# Side-chain substitutions at the interface of an antibody Fv and a DNA-binding protein

The target was a DNA-binding protein, or one domain of it: MHSPLRRMRIAHNFTLSHVAQEIRIDPATLSRIERCEQVPSVELAERLAKFYGGEINELQILYPNRYQPEEQHSMNGYSES

The starting Fv, numbered sequentially along its heavy and light chains, was: VH: QVQLQESGPGLVKPSETLSLTCTVSGFSVSSANWHWVRQAPGKGLEWLGVIDLSGRTNYNTPFTSRLTISVDTSKNQFSLKLSSVTAADTAVYYCARQQSGALPHWGQGTLVTVSS VL: EIVLTQSPDFQSVTPKEKVTITCRASQSVSFKLHWYQQKPDQSPKLLIKHISQLLSGIPSRFSGSGSGTDFTLTINSLEAEDAATYYCQQTQDFPPTFGQGTKLEIK

Backbone model:
Amino acid sequence: MHSPLRRMRIAHNFTLSHVAQEIRIDPATLSRIERCEQVPSVELAERLAKFYGGEINELQILYPNRYQPEEQHSMNGYSES
Amino acid sequence: QVQLQESGPGLVKPSETLSLTCTVSGFSVSSANWHWVRQAPGKGLEWLGVIDLSGRTNYNTPFTSRLTISVDTSKNQFSLKLSSVTAADTAVYYCARQQSGALPHWGQGTLVTVSS
Amino acid sequence: EIVLTQSPDFQSVTPKEKVTITCRASQSVSFKLHWYQQKPDQSPKLLIKHISQLLSGIPSRFSGSGSGTDFTLTINSLEAEDAATYYCQQTQDFPPTFGQGTKLEIK
């Protein structure tokens, strides 16, 4: 599953552990949020958006199914996003 | 390849509005954060402001009353307007694309001279 | 706002020598410190993001290090084409700020 949040971390070339440490959550929790198996709090979504410098917004984090570019980019895309 | 090109008048009279456009090629203007940075002759880089994915702008403090950044998605462009200019606004103006927290893509820059 | 102070302002250097440029922040910028190169009459070019991540296509003689408030750009064996002005930039706090620049010339 290529959630907007997971794509953003990969585009920054960050590990799960690095991001989890910087925003002070458990790496397993971050993994579940990125895989859309857990919904983050509004507060956590704001912290994640701020961590990525506004390159992803809270709506993309909270409502990943609204932002599914893979149906438009599922072919042989070379983009890291 | 992402390409950025600034355009606009190279000469602006004092008290008037400086207006520049950055034309974006190879990437959608609606899919990134876009910055304006300027450099007075012989001086360092000065960050002016940004427009983000949601159309929200943030301007450097000295410019909050004079600066407007906007996007035109139909032309794949974003623009800068700086009102009430003086000679101190003479500079090379750059547009830039944010990626991974930094600015890897810049336009060539355009010199704007404020003179009577 | 966070002030970035670079040292030195200017340095005349001999090819093949090691060059070190420092950037000191007035408060912690965590890892959000980036380095740019600007040659005469050219746009700035991003060399390094996030302290030490070298951009694709940048020669391996460039490296970055540091943490918190003290950061270093190193050129291990200077080439003639490295004559330029170098800027650090922080993006930890609003507004993003640049250092004042370090100009390197070939002696």

All structures and effects were computed rather than measured, each outcome resting on a structure prediction model's score for the interface.

## The heavy-chain loops and the light-chain edge

Round 1 combined heavy L53H with heavy G101Y and was predicted to be damaging. Heavy L53 had rested against target E55, and the backbone of heavy G101 had hydrogen-bonded to the same residue. Tyrosine may have crowded this close approach, but the variant could not be placed reliably, and neither substitution could be blamed alone.

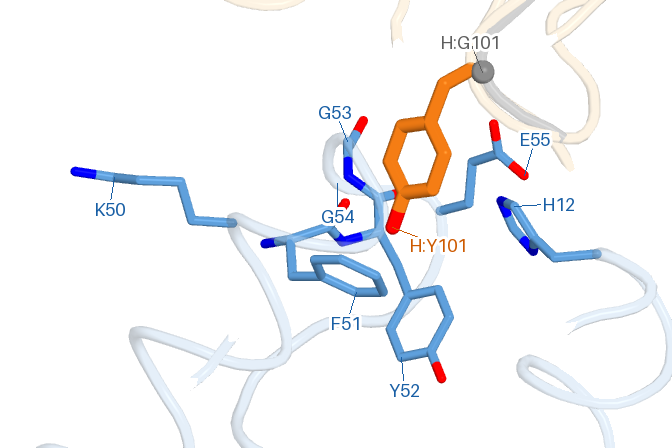
Heavy G101Y overlaid on the earlier pose, with the old residue in gray, the new one in orange and target residues, including H12, F51 and E55, in blue. In every panel, a dashed line is a polar contact in that particular model; the discussion ignores those that don't recur across predictions.

In round 2, light K49F with light H50S was inferior by the score. Light K49, a framework residue, had only grazed target A11, whereas light H50 had lain against target F14. Losing that ring contact was a plausible cause, although the new pose was uncertain.

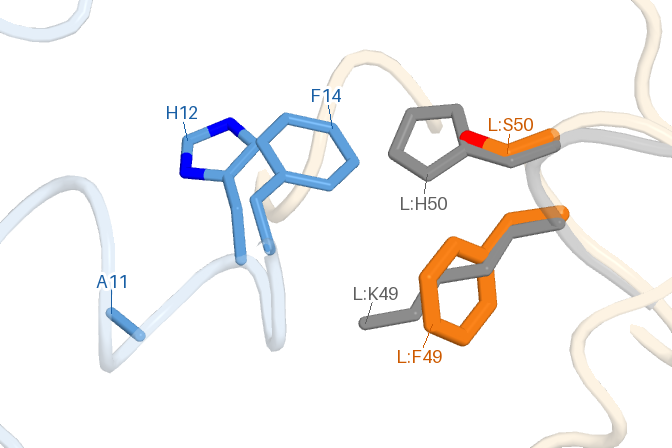
Light K49F and H50S on the earlier pose, beside target A11, H12 and F14.

Heavy N33Q and heavy G101A followed in round 3, and predicted affinity fell. Heavy N33 had hydrogen-bonded to the backbone of target G53 and G54, next to the bond between heavy G101 and target E55. No dependable pose emerged, but either a longer amide or an added methyl could have upset this spacing.

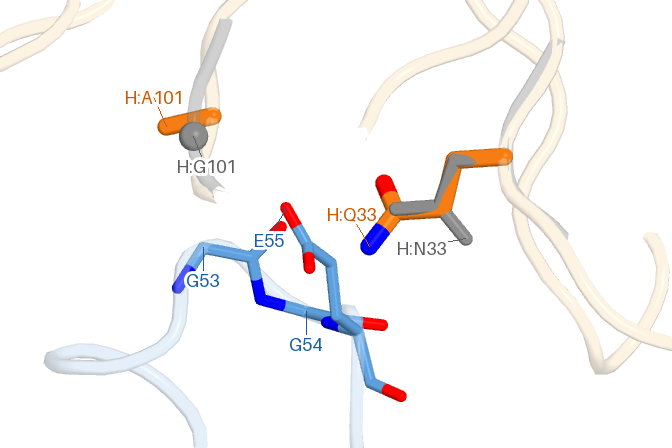
Heavy N33Q and G101A on the earlier pose, with target G53, G54 and E55.

Round 4 tested heavy S100N alone, which was predicted to be damaging. The serine had contacted target H12 and hydrogen-bonded to the backbone of target A11, while its own backbone bonded to target E55. Asparagine, whose placement was unresolved, perhaps lost the hydroxyl's bond without offering useful packing in exchange. The starting Fv remained the working design.

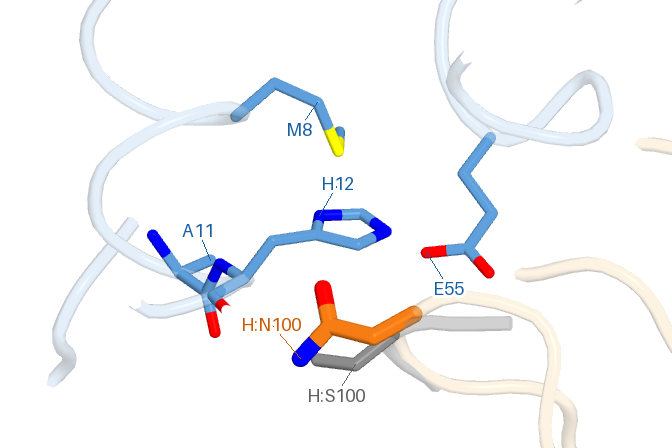
Heavy S100N on the earlier pose, near target M8, A11, H12 and E55.

## The surfaces around target F14, F51 and N57

Round 5 paired heavy L53I with light H50F, and predicted affinity rose. Heavy I53 lay against target I56 and N57, where leucine had met E55. Light F50 kept the contact with target F14 and added H12, suggesting that a larger, nonpolar ring suited this patch. Target H12 also gained hydrogen bonds with the heavy G101 backbone and light Q53, while heavy Q98 lost its bond to the target G53 backbone. Both substitutions entered the working design, their separate contributions unknown.

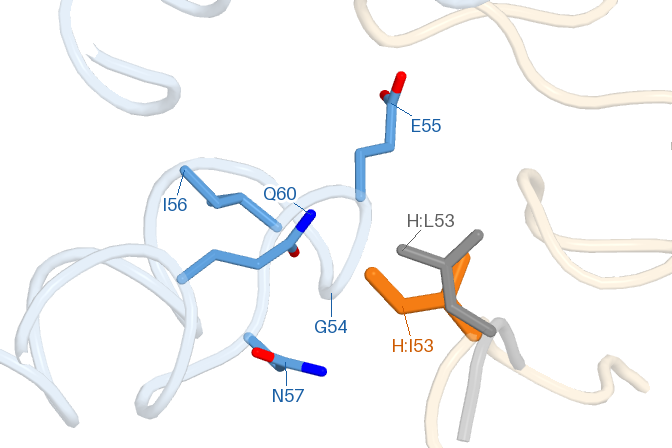
Heavy L53I among target E55, I56, N57 and Q60.

Light K32R, the sole substitution of round 6, was superior by the score and was retained. The lysine had originally bonded to the backbone of target F51, but in the working design it scarcely reached that residue. Arginine restored the hydrogen bond, probably through its greater reach and multiple donors. Heavy N33 and Q98 also regained bonds to the backbone of target G54 and G53, respectively.

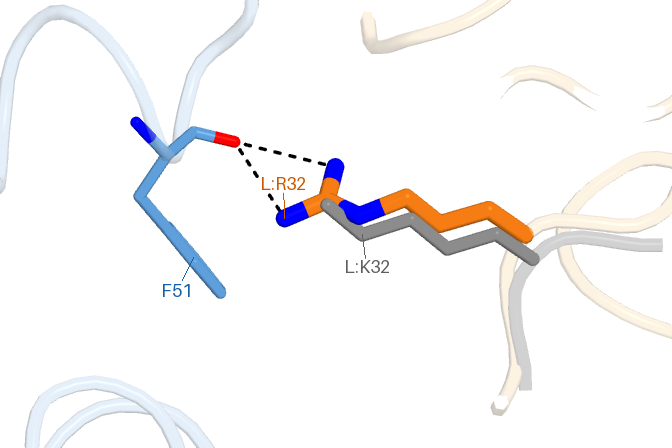
Light K32R beside target F51.

## The third heavy-chain loop at target E55

In round 7, heavy R97G with heavy G101A was predicted to be severely damaging. Heavy R97 had made no persistent target contact, whereas the heavy G101 backbone had bonded to both target H12 and E55. Alanine was therefore the likelier cause, though no reliable pose supported that inference.

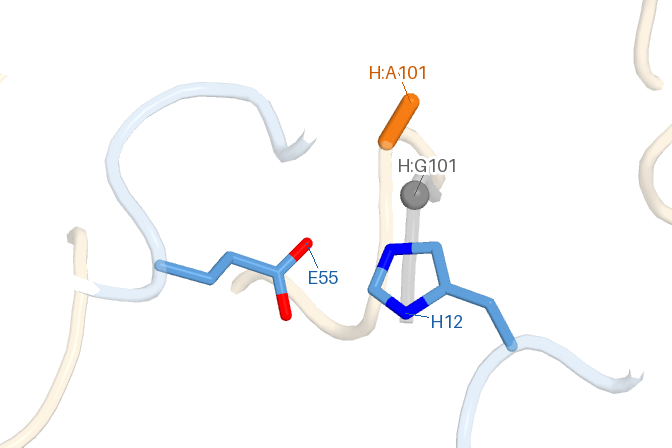
Heavy G101A on the earlier pose, with target H12 and E55.

Round 8 introduced heavy Q98Y and heavy G101L, and predicted affinity fell sharply. Heavy Q98 had lain against target E55 and hydrogen-bonded to it and to the target G53 backbone. The new arrangement was uncertain, but two bulky side chains probably fitted poorly into this compact polar network.

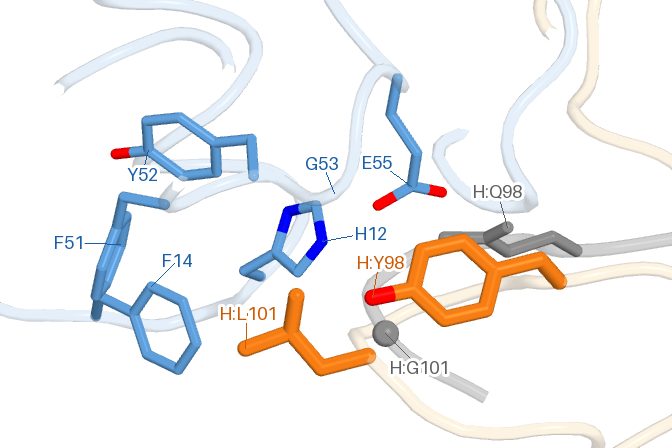
Heavy Q98Y and G101L near target H12, F51, G53 and E55.

Made alone in round 9, heavy G101I was far inferior by the score. The bonds from glycine's backbone to target H12 and E55 gave way to a complex with no well-defined pose. This result isolated the position and suggested that the loop needed glycine's small size or conformational freedom to approach the target.

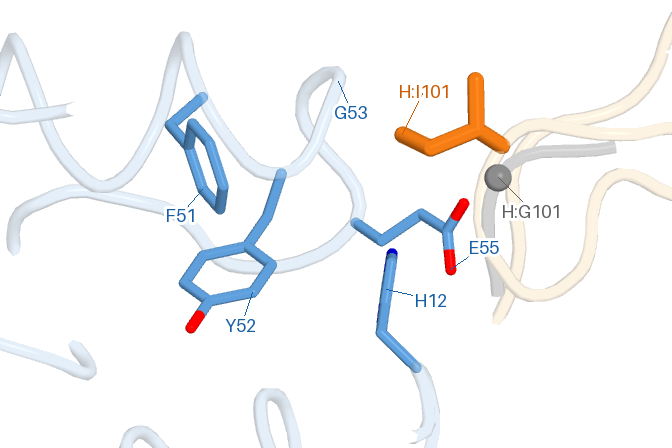
Heavy G101I with target H12, F51, Y52, G53 and E55.

Heavy S54T and heavy G101Q together lowered predicted affinity greatly in round 10. Heavy S54 had been only in marginal contact with target N57, so suspicion again fell on replacing the glycine. The variant could not be positioned with confidence, but a polar side chain seemed no more acceptable there than a hydrophobic one.

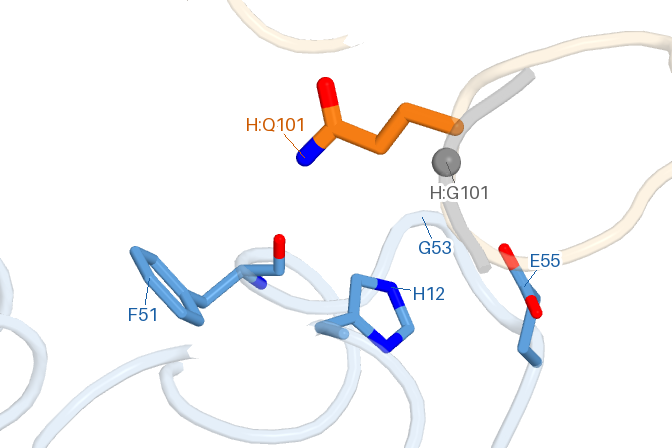
Heavy G101Q on the earlier pose, near target H12, F51, G53 and E55.

## The flanks at target F51 and G54

Round 11 combined light R32V with light F50L and was predicted to be strongly damaging. Valine could not reproduce arginine's hydrogen bond to the target F51 backbone, and leucine lacked the flat ring that had met target H12 and F14. Either loss may have mattered, and the pose was too uncertain to distinguish them.

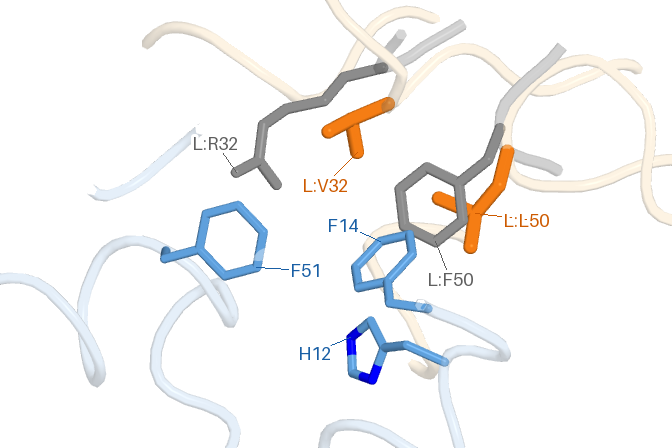
Light R32V and F50L on the earlier pose, beside target H12, F14 and F51.

With heavy S31F and heavy D52Y in round 12, predicted affinity dropped steeply. Heavy S31 had lacked a lasting target contact, and heavy D52 had merely brushed target G54, so lost contacts did not explain the result. The large rings may have obstructed the approach or distorted the loops, but no trustworthy pose was obtained.

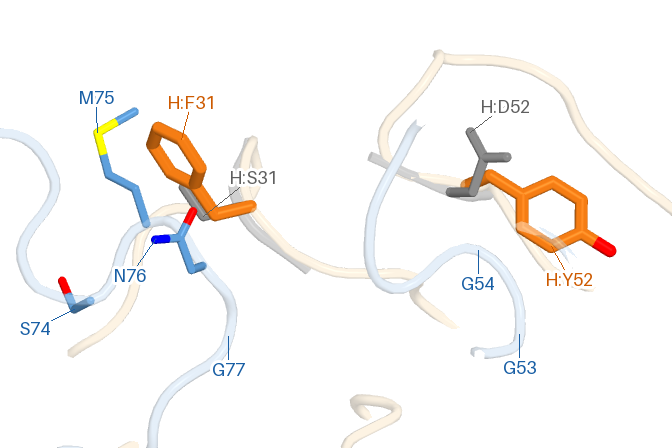
Heavy S31F and D52Y on the earlier pose, with target G53, G54 and S74 to G77.

Round 13 tested light R32M, which proved far inferior by the score. Methionine is long and flexible but lacks arginine's charge and the donors that had engaged the target F51 backbone. Although its placement was unresolved, the result implied that length alone was insufficient. The working design was still that of round 6.

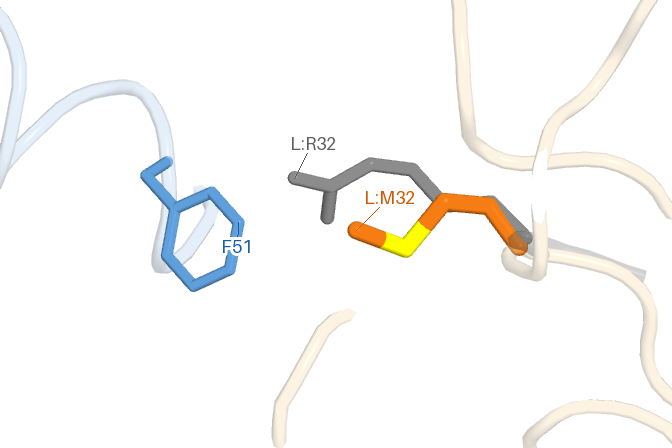
Light R32M on the earlier pose, next to target F51.

## The third heavy-chain loop and the target helix at M8 to H12

Heavy S31G with heavy S100Y was predicted to be advantageous in round 14, and both were carried forward. Tyrosine gave up serine's bond to target A11 but spread across target M8, A11 and H12, keeping the backbone bond to E55. Elsewhere, heavy F27 met target Y78, while the bonds from heavy Q98 to target G53 and from heavy G101 to target H12 disappeared. Broader packing on the helix plausibly outweighed these losses, although heavy G31, which made no stable contact, could have contributed indirectly.

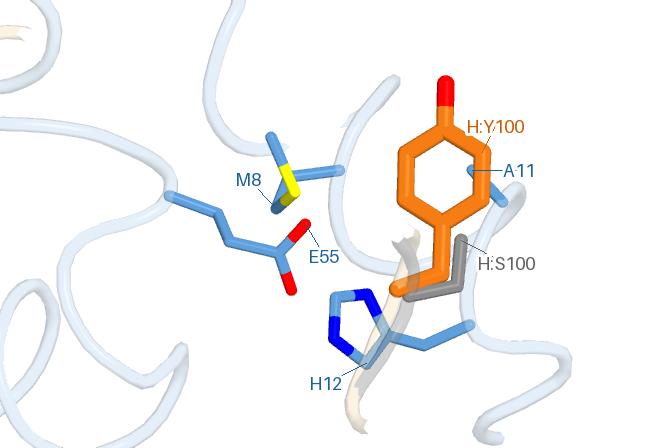
Heavy S100Y with target M8, A11, H12 and E55.

In round 15, heavy R97G and heavy P104N raised predicted affinity and joined the working design. Neither position contacted the target consistently before or after, so any effect was presumably indirect, perhaps through loop shape. Heavy G101 recovered its backbone bond to target H12, heavy I53 gained contact with target E55, and heavy F27 left target Y78. The presence of heavy R97G here strengthened the case against G101A in round 7.

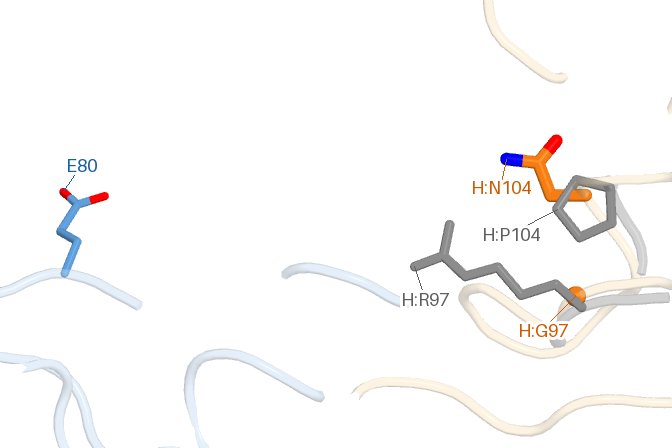
Heavy R97G and P104N, shown with target E80.

Round 16 paired heavy S54R with heavy Y100N and was predicted to be highly damaging, so neither was kept. Serine had hydrogen-bonded to target N57, and tyrosine had covered target M8, A11 and H12. Asparagine's poor showing at the same position in round 4 made it a suspect, but the bulky arginine could also have interfered, and the pose remained undetermined.

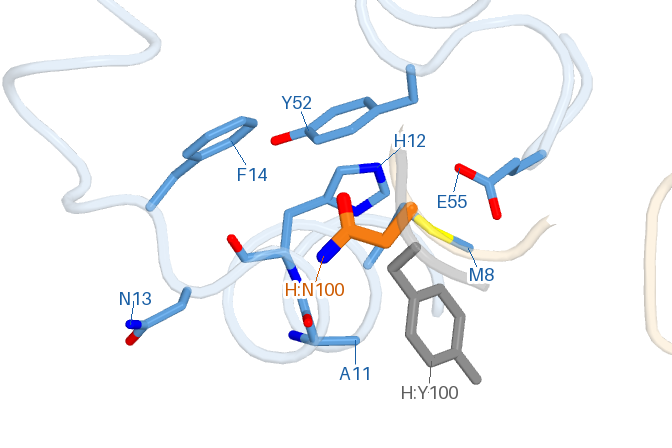
Heavy Y100N on the earlier pose, near target M8, A11, H12 and E55.

## The interface as a whole

The best design was that of round 15, which was far superior to the start by the score and had a confidently predicted interface. It carried heavy S31G, L53I, R97G, S100Y and P104N, with light K32R and H50F.

Its sequence was: VH: QVQLQESGPGLVKPSETLSLTCTVSGFSVSGANWHWVRQAPGKGLEWLGVIDISGRTNYNTPFTSRLTISVDTSKNQFSLKLSSVTAADTAVYYCAGQQYGALNHWGQGTLVTVSS VL: EIVLTQSPDFQSVTPKEKVTITCRASQSVSFRLHWYQQKPDQSPKLLIKFISQLLSGIPSRFSGSGSGTDFTLTINSLEAEDAATYYCQQTQDFPPTFGQGTKLEIK

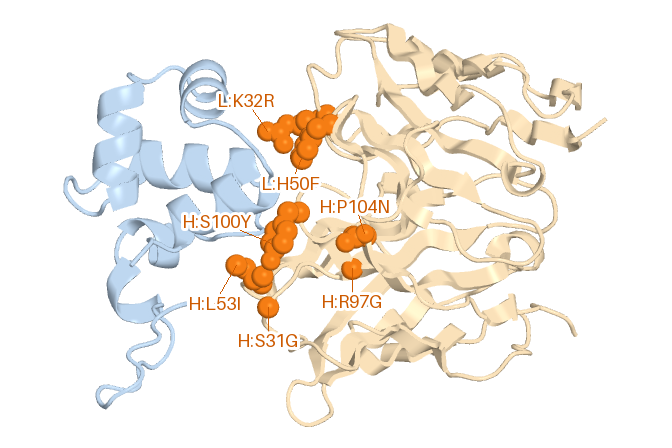
The final complex, with the target in pale blue, the binder in pale orange and side chains differing from the start as orange spheres.

The predictions favored a compact polar center against the target loop from G53 to N57. Glycine at heavy 101 bonded through its backbone to target H12 and E55, supported by the amides of heavy N33 and Q98 at target G53 and E55. Beside them, heavy I53 supplied hydrophobic packing, and the small heavy S54 bonded to target N57.

Around this center, the favored designs placed aromatic rings: heavy Y100 on target M8, A11 and H12, light F50 on target H12 and F14, and the unvaried light F31 on target F14, H18, E22 and F51. Arginine was preferred at light 32 as a long donor to the target F51 backbone, while light Q53 engaged the backbone of target H12.

Single substitutions argued against isoleucine at heavy 101, asparagine at heavy 100 and methionine at light 32. Paired substitutions suggested, less conclusively, avoiding any side chain at heavy 101, added bulk at heavy 33, 52, 54 or 98, and loss of the ring at light 50.